A proline, its ring set in a loop beside a phenylalanine, is the most distinctive residue of this site on the response regulator protein TmoT from Bradyrhizobium. Here a 66-residue minibinder is edited against it. Every verdict on binding comes from a computed assessment of a modelled structure, with nothing measured.

Target sequence: MSFVRARTLGSKWRFRFRDKVEAPDLPTAKIVFVVDDNPSMLRGIGRLLREYGFASRLFETGNALLMDGGFDRALCLILDVNLSDGSGIELRHRLTDQGVDVPVIYITGNDNPATRMAAMASGCVAYLTKPFTAKSLMQPIEQLLAGAV

Starting binder: HVRIEAEDEGDQWRVRIYDANTNELLAQQPIPKSDAENGILFLHEGDMYRLDKDGKVTPVSDEDLQ

Co-folded model of the target and the binder:
């Protein structure tokens, strides 16, 4: 099974009318998914993504992400390594086991060699420590959009 | 509440974030100076800050985002 059933009637119905208008000047039809158990961090990342023209889906837990699905529209996943309901790295492995092949960017407030090695071994396009710069997050995302991964 | 300092390390800044009440070091991160001309935006605990080319760190409100 390659993904969680998420109301196959088109992901979350249509979370906005304008999201179905395919204007050639809009950034992408793809969505950045974010998981972080700190609501303020989610809002900050969501705001930054919006400023750069990206749509986002924000989740406070790994389980909420898994229950939502809809990964066929995902440009990438931003995963906090330390989540209230487990590890972002374990979440990445769970997604891989379900056949979800979406690029991952990790963020962490507790960088250490074991965590860094585990994150790199799971396969990611970036591994960022908090605090992080806007450029350090957005540059790999923009490269994914351009197809230069 | 945090207190944020940037130390000049030559080709990079070292940003240190302290608890303003206890003065405990909460986080630190080297930041390359390559984009310093327009200031460097960074996030800590969901709050956004601007590090300018002189090493000054100021908070950025949502209204100030460009």
């Amino acid at each position: 099974m390659s993904f969680v059933r998420a109301r196959t009637l088109g992901s979350k119905w249509r979370f906005r009318f304008r999201d179905k208008v395919e204007a050639p000047d809009l950034p992408t039809a793809k969505i950045v998914f974010v998981v972080d158990d700190n609501p303020s961090m989610l809002r900050g990342i969501g705001r930054l993504l919006r400023e750069y023209g990206f749509a986002s889906r924000l989740f406070e837990t790994g389980n909420a992400l898994l229950m939502d699905g809809g990964f066929d529209r995902a440009l990438c996943l931003i995963l906090d390594v330390n989540l209230s309901d487990g590890s972002g790295i374990e979440l990445r492995h769970r997604l891989t086991d379900q056949g979800v092949d979406v690029p991952v960017i990790y963020i962490t407030g507790n960088d250490n060699p074991a965590t860094r090695m585990a994150a790199m071994a799971s396969g990611c396009v970036a591994y960022l420590t908090k605090p992080f710069t806007a450029k350090s997050l957005m540059q790999p995302i923009e490269q994914l959009l351009a197809g230069a991964v | 509440h945090v207190r944020i300092e940037a130390e000049d390390e030559g080709d990079q800044w070292r940003v240190r974030i302290y608890d303003a009440n206890t003065n405990e070091l909460l986080a630190q991160q080297p930041i390359p100076k390559s984009d310093a001309e327009n200031g460097i935006l960074f996030l800590h605990e969901g709050d956004m800050y601007r590090l300018d080319k002189d090493g000054k760190v100021t908070p950025v409100s949502d209204e100030d985002l460009q």

At the outset, binder L41 and L43, in strand 4, form backbone hydrogen bonds with target A134 and F132. This design is the first lead.

Problem: What follows from F to R at position 42, in the binder's strand 4?

Solution: The edit is predicted to diminish binding sharply and is dropped. Binder F42 rests against target T133, whereas the arginine candidate cannot be placed reliably. A flexible, charged chain is probably a poor substitute for the nonpolar ring.

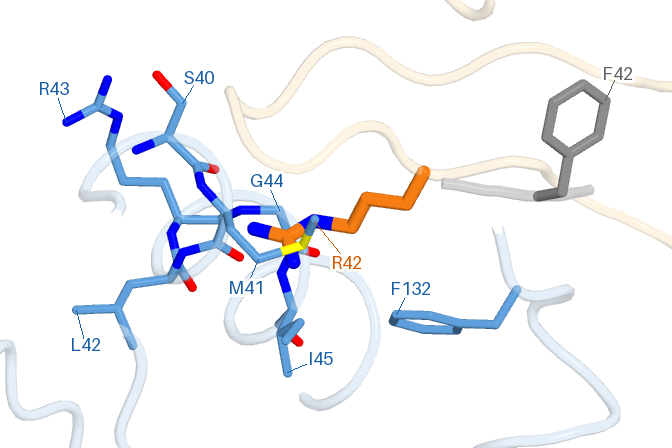
F to R at position 42, overlaid on the earlier pose, with the old side chain gray, the new one orange and target residues, including M41, G44 and F132, blue. These views use one predicted model apiece and draw its polar contacts as dashes; the description keeps to bonds found in a majority of the models.

Problem: How does Q to N at position 29, in strand 3, fare?

Solution: It is predicted to boost binding greatly, making this candidate the current lead. Asparagine keeps the hydrogen bond to target T129 and the contact with P131, and adds hydrogen bonds to the backbone of both. The shorter amide may sit more comfortably against this loop, although binder D35 loses its salt bridge with target K135.

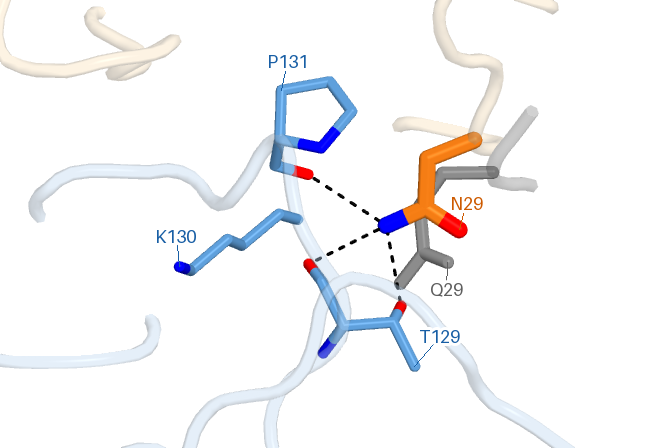
Q to N at position 29, beside target T129, K130 and P131.

Problem: Does K to R at position 56, in strand 6, matter?

Solution: Predicted binding is essentially unchanged, so lysine stays. Neither side chain makes lasting contact with the target.

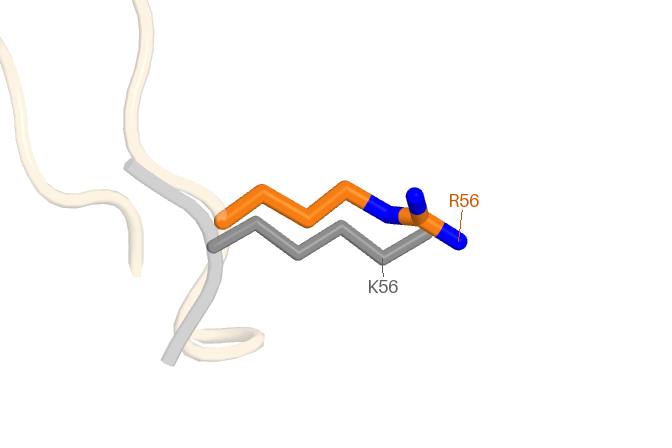
K to R at position 56, with no target residue near enough to draw.

Problem: What does F to Y at position 42 do?

Solution: Tyrosine is predicted to diminish binding severely and is discarded. Packing against target T133 gives way to a faint contact with F132, and the binder shifts. Its D35 salt bridge returns, but its L43 and E45 lose their hydrogen bonds to target F132 and N38. The added hydroxyl seems hard to accommodate.

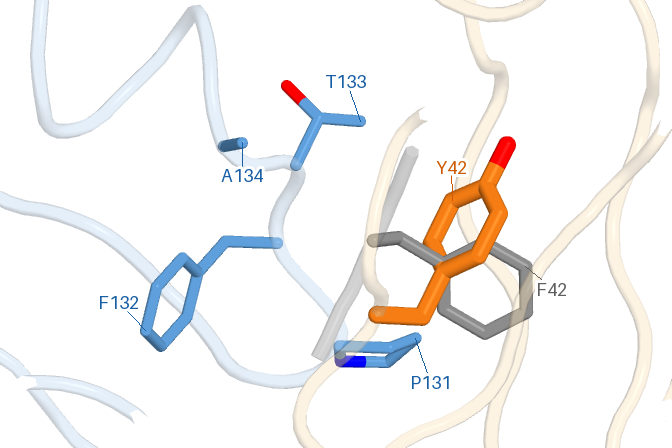
F to Y at position 42, with target P131 through A134.

Problem: And F to I at position 42?

Solution: This candidate is predicted to diminish binding, so F42 remains. Isoleucine only grazes target P131, F132 and T133, though binder L43 gains contact with target M41. Being nonpolar is apparently insufficient without the ring's shape and reach.

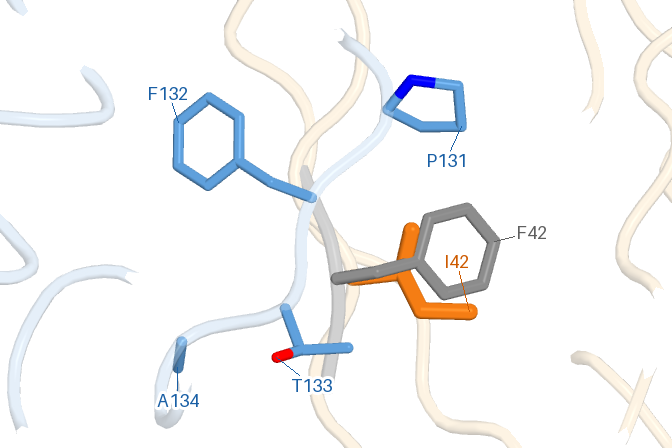
F to I at position 42, with target P131 through A134.

Problem: What comes of L to F at position 43, in strand 4?

Solution: The edit is predicted to diminish binding greatly, and leucine is kept. Leucine nestles against target G44, I45 and F132; phenylalanine trades I45 for target L48 while preserving the backbone hydrogen bond. The ring may be too bulky for this space between helix and loop.

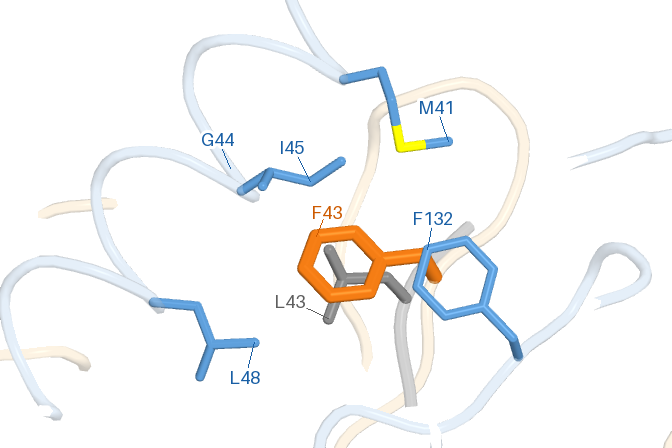
L to F at position 43, among target M41, G44, I45, L48 and F132.

Problem: What is the effect of E to R at position 45, in a binder loop?

Solution: Reversing the charge is predicted to diminish binding, and the current lead stands. Glutamate hydrogen-bonds to target N38, while arginine merely brushes N38, S40 and M41. The likely cost is losing an acceptor for the target's amide.

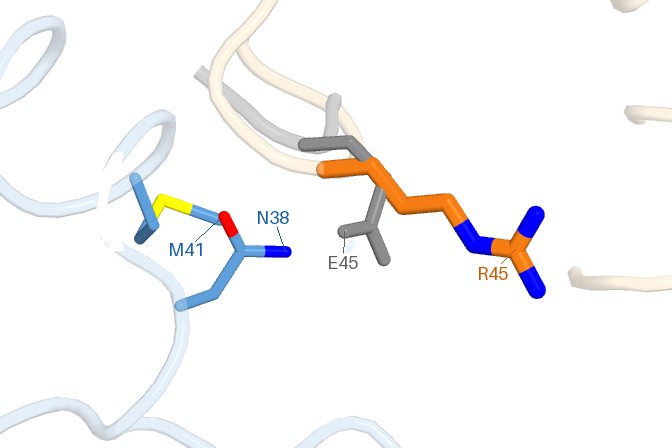
E to R at position 45, near target N38 and M41.

Problem: How does I to L at position 17, in strand 2, compare?

Solution: It is predicted to diminish binding and is set aside. Both isomers lie against target P131, and binder L43 even gains contact with target M41, so the contacts do not explain the loss.

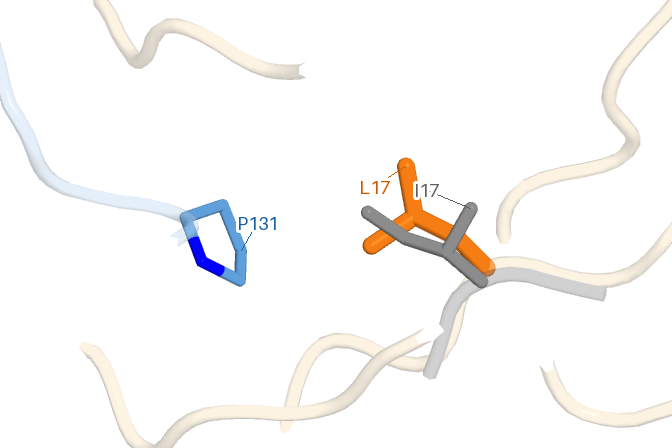
I to L at position 17, beside target P131.

Problem: What happens with H to Y at position 44, in strand 4?

Solution: Tyrosine is predicted to boost binding and joins the current lead. Histidine scarcely reaches target P131, but the larger ring settles against it, and binder L43 picks up target M41. Aromatic faces pair well with proline rings, which plausibly explains the gain.

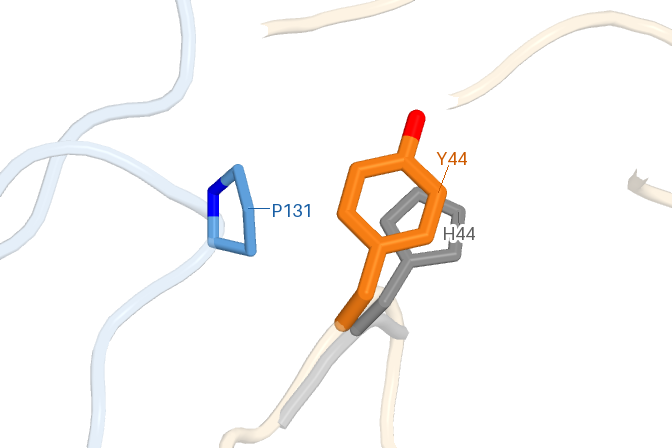
H to Y at position 44, beside target P131.

Problem: What about L to A at position 43?

Solution: Alanine is predicted to diminish binding steeply and is not adopted. The backbone hydrogen bond and contact with target F132 survive, but contacts with target M41 and G44 vanish and the binder moves, its L41 now leaning on target A134. A methyl group is probably too short to reach the helix.

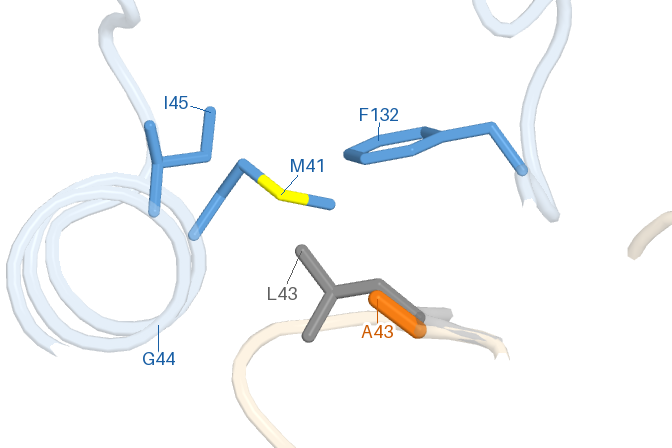
L to A at position 43, among target M41, G44, I45 and F132.

Problem: Where does A to V at position 27, in strand 3, take the design?

Solution: This edit is predicted to diminish binding, so alanine stays. Alanine skims target K130 and P131, while valine presses against P131. That fuller contact leaves the decline unexplained.

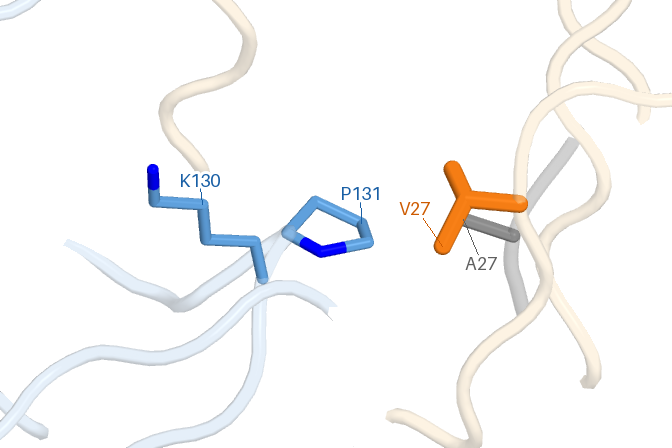
A to V at position 27, near target K130 and P131.

Problem: How does M to F at position 48, in strand 5, turn out?

Solution: The candidate is predicted to boost binding and becomes the current lead. Methionine meets only target L48, whereas phenylalanine also covers target G44; binder L41 adds packing against target A134. Glycine has no side chain, so it may leave a flat patch of helix suited to a ring.

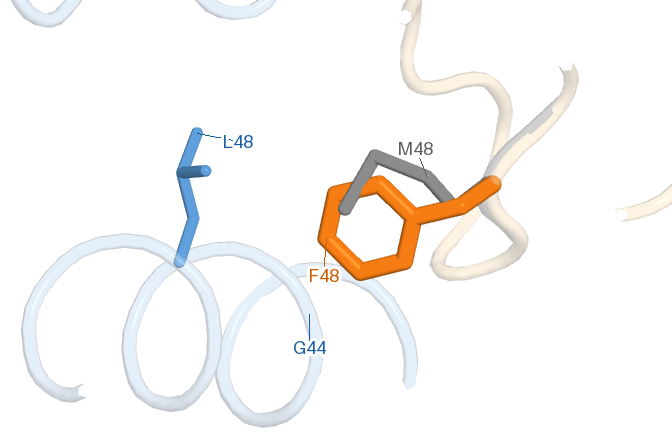
M to F at position 48, with target G44 and L48.

Problem: What results from L to I at position 43?

Solution: Binding is predicted to hold about steady, and leucine is retained. Both residues touch target M41, G44 and F132 and make the same backbone hydrogen bond, suggesting that either branching pattern fits at this size.

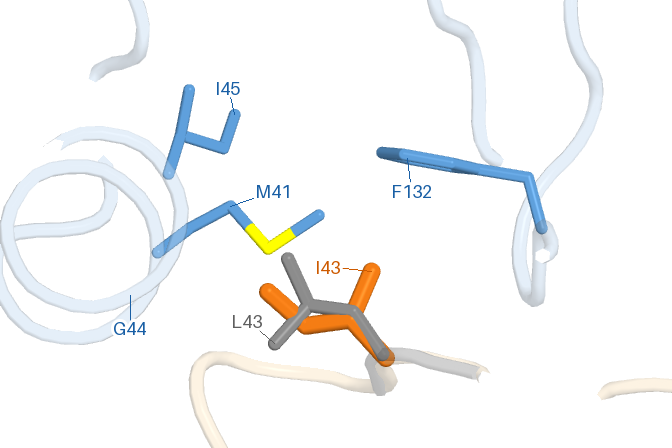
L to I at position 43, among target M41, G44, I45 and F132.

Problem: What do N to Q at position 29, F to Q at position 48 and L to Y at loop position 65 do together?

Solution: Jointly they are predicted to diminish binding heavily, and none is kept. Binder Q48 hardly reaches target G44 and L48, which the ring covers. Binder Y65 keeps leucine's contact with target R47, but binder D62 loses its backbone hydrogen bond to that arginine. Binder Q29 retains all of asparagine's contacts here, so those bonds alone may not explain asparagine's earlier advantage. Lost nonpolar packing is a plausible cause of the decline, but no edit is isolated.

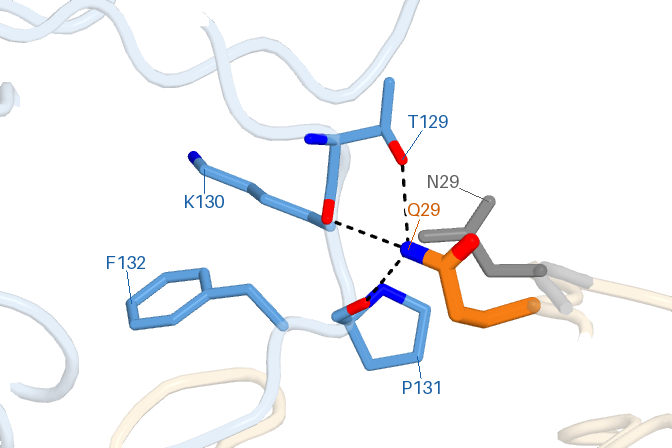
N to Q at position 29, with target T129 through F132.

Problem: How does L to F at position 43 behave now that the binder carries Y44 and F48?

Solution: Again it is predicted to diminish binding, though less drastically, and leucine stays. The ring keeps leucine's contacts with target M41, G44 and F132 and adds I45. The contacts reveal no penalty, so awkward bulk remains only an inference.

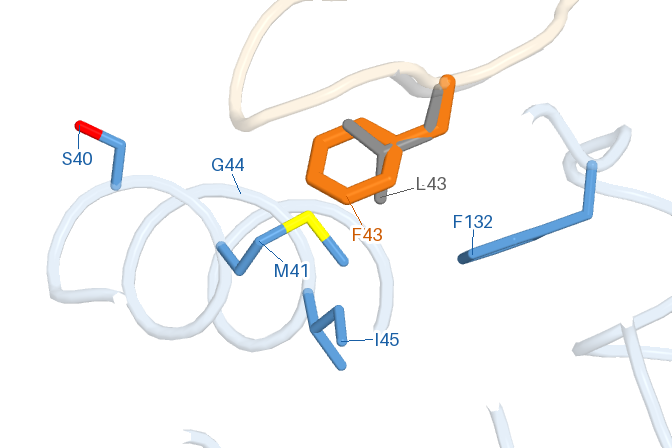
L to F at position 43, the old binder overlaid on the new pose, with target M41, G44, I45 and F132.

Problem: What comes of combining H to N at position 1, P to T at position 30 and I to T at position 40?

Solution: The trio is predicted to boost binding, and all are carried forward. Binder positions 1, in a loop, and 30, in strand 3, have no persistent target contact before or after. In strand 4, position 40 loosens its contact with target T133, while binder D35 regains packing and a salt bridge with target K135. That charge pair may help, as may removing proline from a strand, but no single edit can be credited.

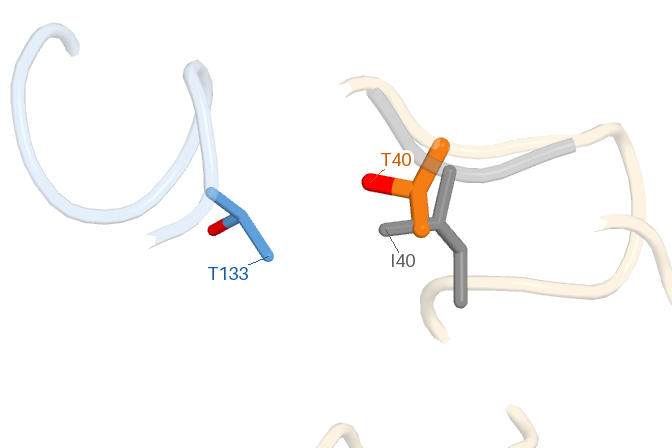
I to T at position 40, the old binder overlaid on the new pose, beside target T133.

This last candidate is the best overall, with a confidently modelled interface and predicted binding far above that of the start.

Final binder: NVRIEAEDEGDQWRVRIYDANTNELLAQNTIPKSDAENGTLFLYEGDFYRLDKDGKVTPVSDEDLQ

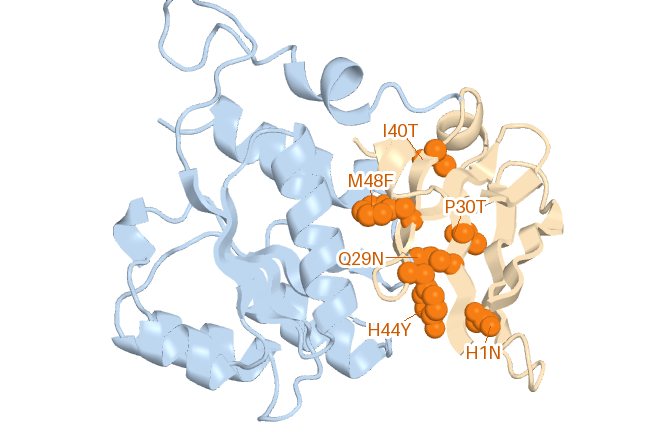
The whole final complex, with the target pale blue, the binder pale orange and side chains that differ from the start as orange spheres.

For this target, the predictions favor a binder strand whose positions 41 and 43 pair with the backbone of target A134 and F132, with phenylalanine at 42 and leucine or isoleucine at 43. Around target P131, they favor binder I17, a short amide at 29, tyrosine at 44 and a small alanine at 27. Binder F48 covers the target helix at G44 and L48, while binder E45, D35 and D62 make polar links to target N38, K135 and R47, respectively. They argue against arginine, tyrosine or isoleucine at binder position 42, alanine or phenylalanine at 43, arginine at 45, leucine at 17 and valine at 27.